# Shaping a minibinder for a YdhG-like protein

The target is a YdhG-like domain-containing protein from Bacilli.

Target sequence: MTVITDYIEEADVKQQPQLTAMYQILKKLLPEATEKMSYGMPAFHQDKDIVYFAAMKNHLGFYPTSTPIIQFEDDLEGRYKYSKGAIQFDYNKPLPEDLITKIVQFKLDEIQHR

Starting binder: MSFIERLYALARRDPEYEGLMVILDHYEWLFADEGLTAEEFVRKAAARLKGEEREEFYEGVEEVLREQ

All structures here are computed, and every effect on binding is a prediction rather than a measurement.

## 1. D25→N

What does D25→N do to binding? It is predicted to impair it. In the binder's second helix, D25 hydrogen-bonds to target S83 and the backbone of G85. Neutral asparagine keeps the S83 bond but loses the G85 bond and contact with target A86.

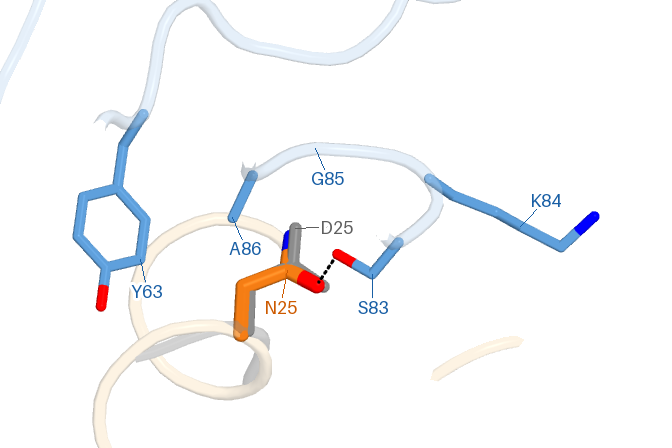
D25→N near target Y63, S83, G85 and A86, with the old side chain gray, the new one orange and target residues blue. Each close-up shows one of several predicted models, with close polar atoms joined by dashes; the text follows the consensus of the predictions, so the two can differ.

## 2. V22→F and I23→T

Does the candidate with V22→F and I23→T bind more tightly than the best design so far? No, predicted binding is far weaker. Both original helix 2 residues rest against target Y39, and V22 also meets target Y52. The candidate cannot be placed reliably, and neither change can be blamed alone.

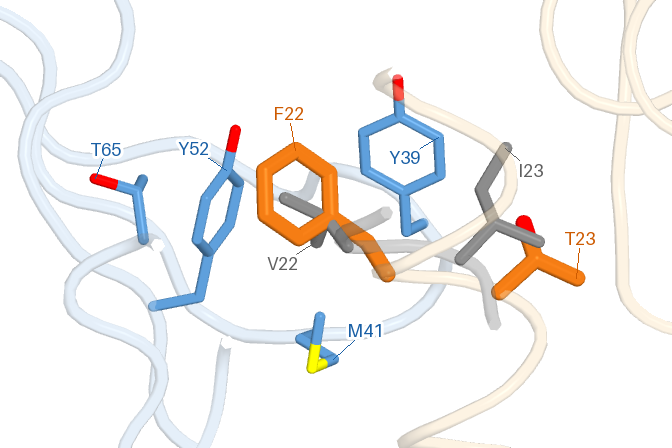
V22→F and I23→T beside target Y39 and Y52.

## 3. W29→M

Is W29→M likely to reinforce the interaction? No, it is expected to undermine it. The broad ring of binder W29, in helix 2, lies across target Y82, S83, A86, I87 and Q88. Methionine retains only Q88 and turns to target M56 and H59, while binder D25 loses target A86. This flexible, nonpolar chain seems a poor substitute for the ring.

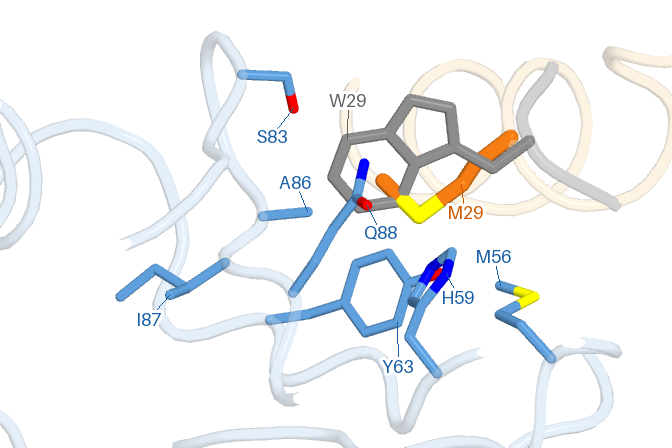
W29→M among target M56, H59, A86 and Q88.

## 4. Y27→R

Would the binder bind better or worse after Y27→R? Much worse, according to the prediction. Y27, in helix 2, hydrogen-bonds to the backbone of target Y39. Arginine can also donate hydrogen bonds, but its different shape and charge may not suit this spot. Without a dependable model of the complex, the cause stays uncertain.

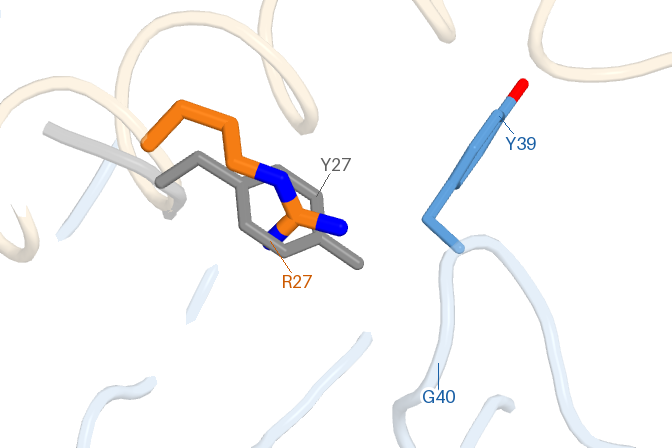
Y27→R next to target Y39 and G40.

## 5. E53→K and E56→V

Is binding lost with E53→K and E56→V? Yes, predicted binding declines sharply. In the binder's fourth helix, E53 hydrogen-bonds to the backbone of target Y39, and E56 also bonds to that residue. Neither new side chain can accept such bonds, a plausible cause, though the candidate's placement is unresolved.

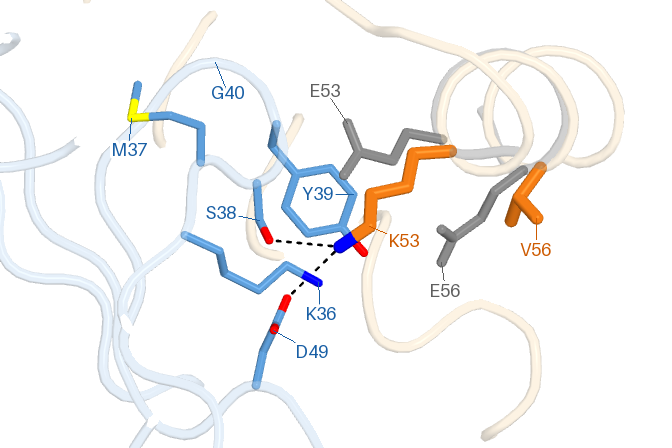
E53→K and E56→V around target S38 and Y39.

## 6. H26→R

Is H26→R worth making? Probably not; binding is predicted to fall steeply. From helix 2, H26 nestles against target M41, M56 and Y63, hydrogen-bonding to the last. A long, charged side chain may be unwelcome in this largely nonpolar patch, but no trustworthy bound arrangement emerges to show it.

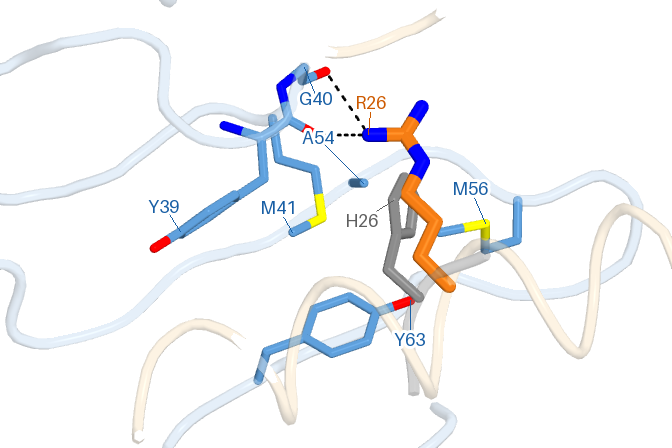
H26→R facing target M41, M56 and Y63.

## 7. E18→S and W29→D

What do E18→S and W29→D do to binding? They greatly impair it in the model. Serine gives up the salt bridge from E18, in helix 2, to target K107. Aspartate trades the tryptophan's broad coverage for contact with target M56 and hydrogen bonds to H59 and Y63. Binder D25 also loses its hydrogen bonds. Either change could be responsible.

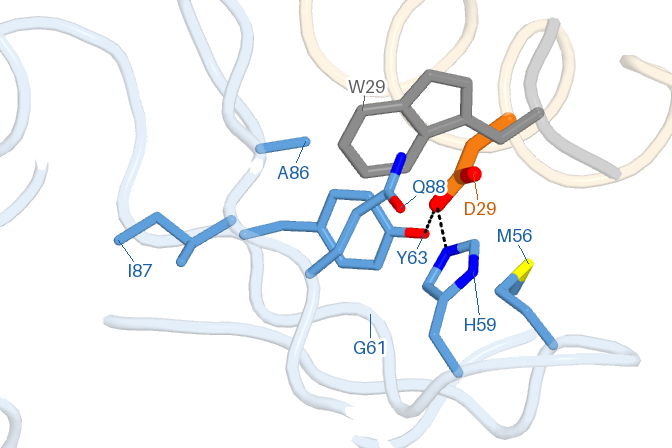
W29→D near target M56, H59 and Y63.

## 8. H26→S

Does H26→S give tighter binding than the best design so far? No, computed binding is much weaker. Serine is probably too small to span target M41, M56 and Y63 as histidine does, although the modelled complex is too uncertain to confirm this.

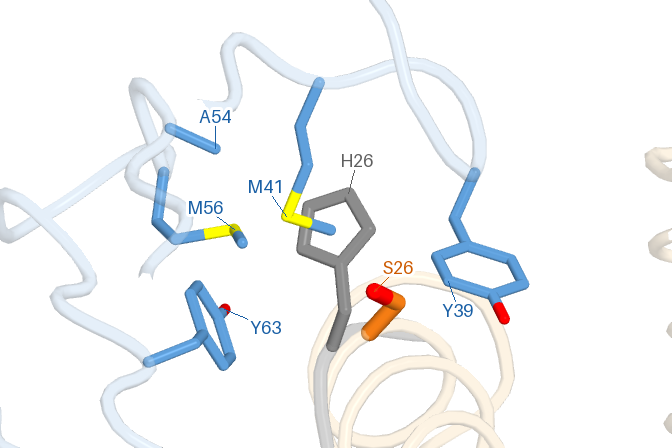
H26→S opposite target M41, M56 and Y63.

## 9. H26→Y and E62→R

Are H26→Y and E62→R likely to reinforce the interaction? Yes, it is predicted to strengthen, and both changes carry forward. Tyrosine loses histidine's hydrogen bond to target Y63, yet still touches M41, M56 and Y63 and now reaches target A54. Binder position 62, in helix 4, has no lasting target contact before or after. The larger ring is a plausible explanation, but neither change is tested alone.

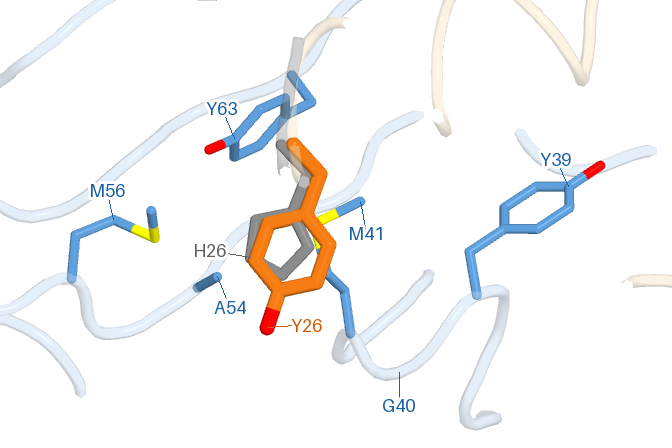
H26→Y with target M41, A54, M56 and Y63.

## 10. T37→S

Would binding be better or worse after T37→S? Neither; it is predicted to be similar. This binder loop position makes no consistent contact with the target as either residue, and T37 stays.

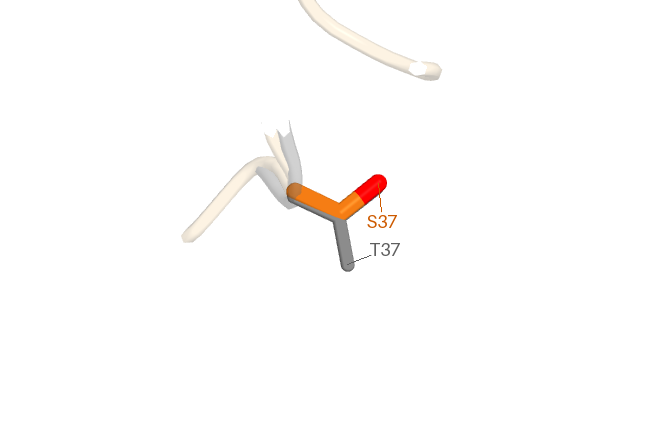
T37→S, with no target residue near enough to draw.

## 11. R12→E

Is binding lost with R12→E? No, a gain is predicted, and the change is kept. In helix 1, R12 puts a positive side chain against target K84, which is also positive. Glutamate preserves the contact and forms a salt bridge, presumably replacing repulsion with attraction.

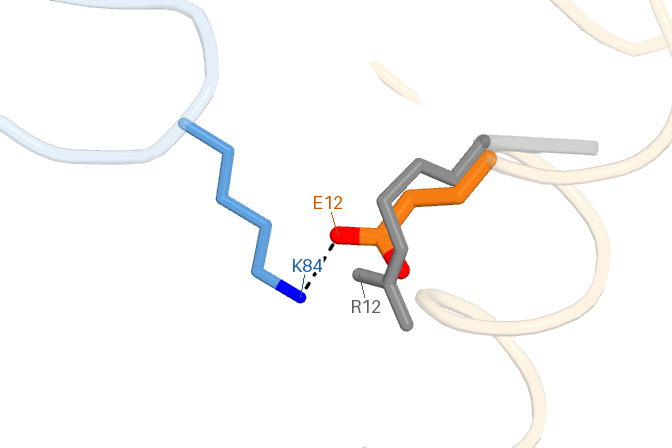
R12→E beside target K84.

## 12. W29→D

Is W29→D worth making by itself? Not for binding; little difference is expected, so W29 stays. Aspartate again touches target M56 and hydrogen-bonds to H59 and Y63. These bonds may offset the missing ring and the contacts lost by binder M21 and D25. This casts suspicion on E18→S in candidate 7, though the surrounding binder has changed since then.

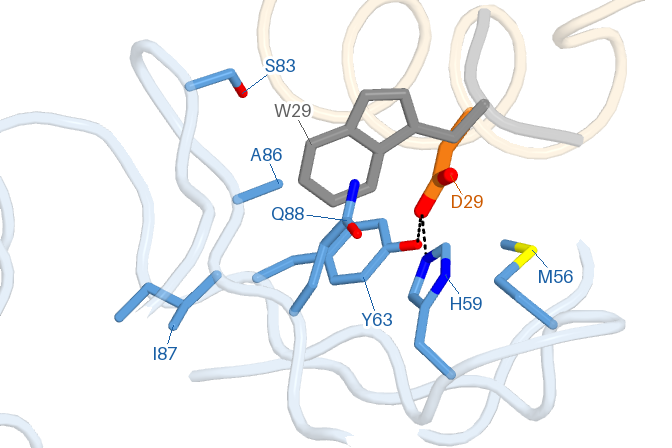
W29→D among target M56, H59, Y63 and Q88.

## 13. Y26→A and W29→F

How do Y26→A and W29→F affect binding? They are predicted to impair it severely. Alanine no longer reaches target A54 or M56, whereas phenylalanine keeps the tryptophan's partners and adds target K81. The binder shifts, making new contacts elsewhere but breaking the salt bridge from its E12 to target K84. Losing the ring at 26 would fit the earlier results, but the two effects are not separated.

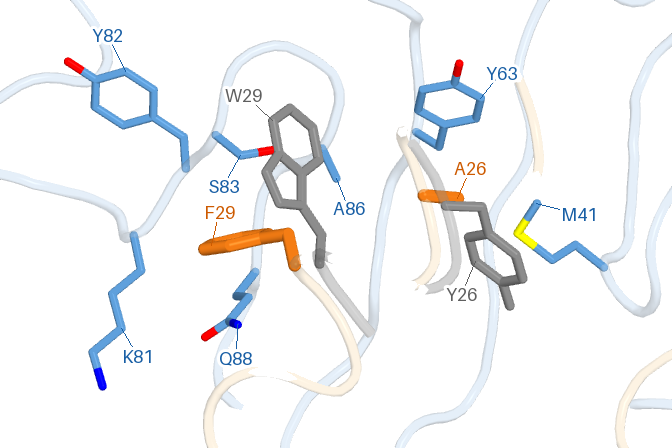
Y26→A and W29→F near target M41, Y63, K81 and Y82, with the old binder overlaid on the new pose.

## 14. D25→F and W29→N

Does the candidate with D25→F and W29→N bind more tightly than the best design so far? No, modelled binding is far weaker. Phenylalanine leans on target Y63, K84 and G85 but cannot make aspartate's hydrogen bonds, and asparagine touches only target M56. Bulk at binder position 25, reduced coverage at 29, or both may account for the drop.

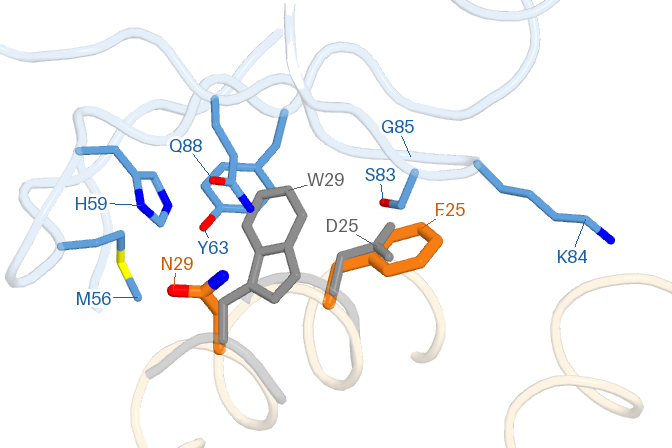
D25→F and W29→N alongside target M56, Y63, K84 and G85.

## 15. L30→V and E53→P

Are L30→V and E53→P likely to reinforce the interaction? No, they are expected to undermine it badly. Valine, in helix 2, keeps leucine's contact with target M56. Proline, which tends to disrupt helices, loses target S38 and the hydrogen bond to the Y39 backbone. Binder Y27, L49 and E56 also lose contacts with Y39, suggesting that the damage centres there.

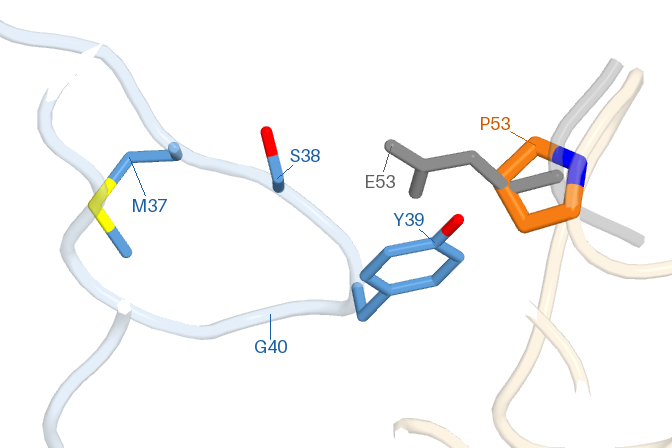
E53→P next to target S38 and Y39.

## 16. Y26→R

Would the binder bind better or worse after Y26→R? Far worse, the prediction says. Arginine keeps target M41 and Y63 but lets go of A54 and M56. As in candidate 6, a flexible, charged chain appears unable to replace a ring on this patch.

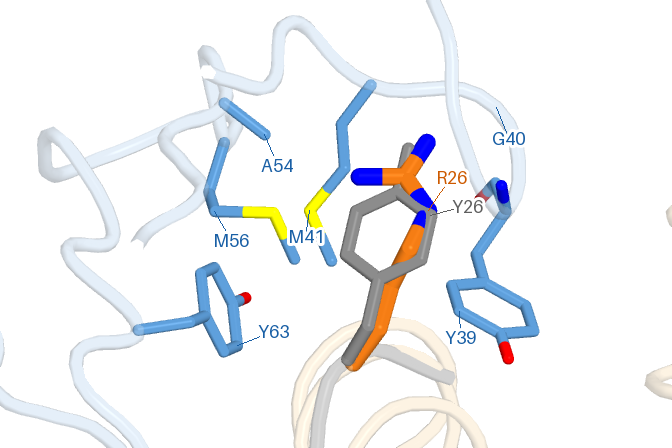
Y26→R facing target M41, A54, M56 and Y63.

## 17. D25→S

Is binding lost with D25→S? No, it is predicted to improve, and serine carries forward. It stays against target Y63 and G85 without aspartate's hydrogen bonds. Binder E18 gains a hydrogen bond to target T65, though it also nears the like-charged target E110. Since asparagine fares worse in the starting binder, removing the charge seems insufficient; serine's smaller size may let the helix settle differently.

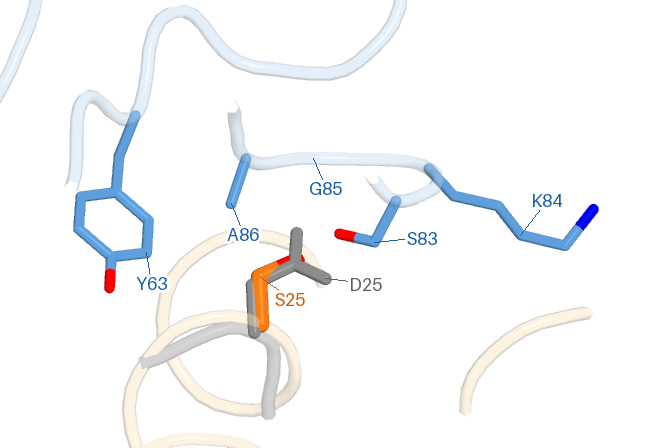
D25→S near target Y63, S83 and G85.

## 18. E12→L

Is E12→L worth making? Not for binding, which is expected to stay about the same, so E12 remains. Leucine touches target K84 without a salt bridge, and binder M21 picks up target S66. The benefit in candidate 11 may therefore owe more to removing arginine's positive charge than to the bridge itself.

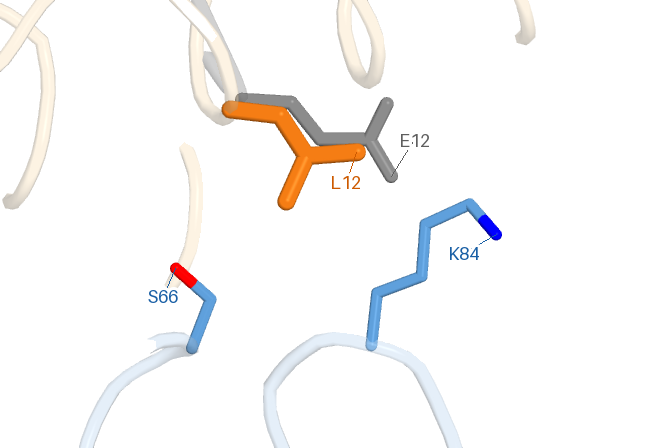
E12→L with target S66 and K84.

## 19. Y27→Q

What does Y27→Q do to binding? It is predicted to weaken it, so Y27 stays. Glutamine loses the hydrogen bond to the backbone of target Y39 and finds no stable substitute. Tyrosine's rigid ring probably holds its hydroxyl where the shorter, more mobile glutamine cannot reach.

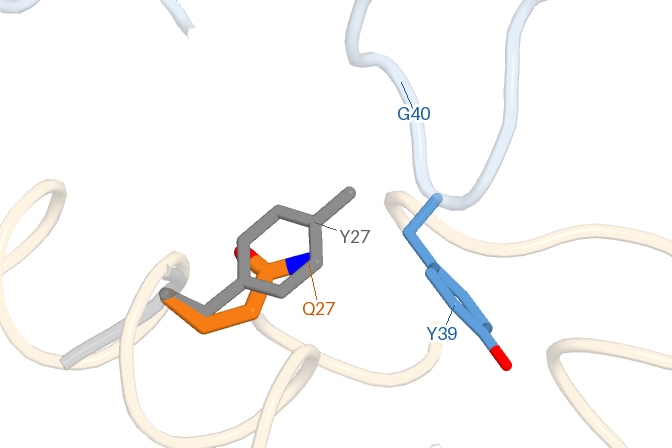
Y27→Q beside target Y39 and G40.

## What this target wants from a binder

The best design overall is candidate 17, which carries R12→E, D25→S, H26→Y and E62→R. It is predicted to bind far better than the starting binder, and its interface is modelled with confidence.

Final binder: MSFIERLYALAERDPEYEGLMVILSYYEWLFADEGLTAEEFVRKAAARLKGEEREEFYEGVREVLREQ

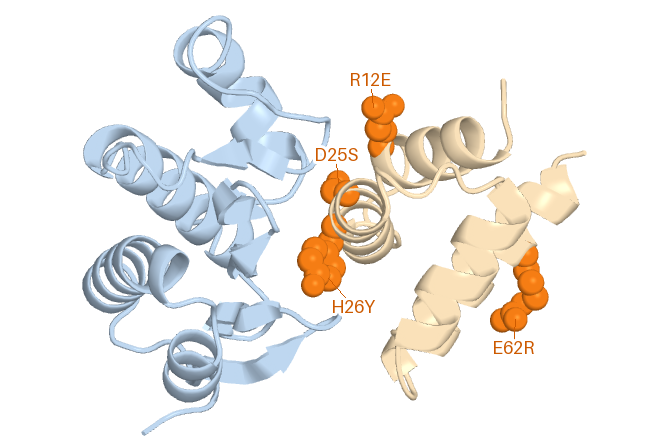
The final complex, with the target pale blue, the binder pale orange and side chains that differ from the start as orange spheres.

The predictions favor an interface carried by binder helix 2. Position 26 appears to need an aromatic ring, here tyrosine, against target M41, A54, M56 and Y63, while position 25 does best with a small serine. At position 29, tryptophan's broad surface works and hydrogen-bonding aspartate can match it, but methionine falls short. In helix 1, either glutamate or leucine at position 12 suits target K84.

They also favor preserving the binder residues around target Y39: nonpolar V22, I23 and L49, and hydrogen-bonding Y27, E53 and E56. Of these, only Y27 is tested alone. Binder E18, opposite target K107, is probably worth keeping too.

In the binder, the predictions argue against arginine at 12, 26 or 27, small residues at 26, asparagine at 25 and glutamine at 27. More tentatively, from paired changes, they discourage bulk at 22 or 25 and lysine or proline at 53.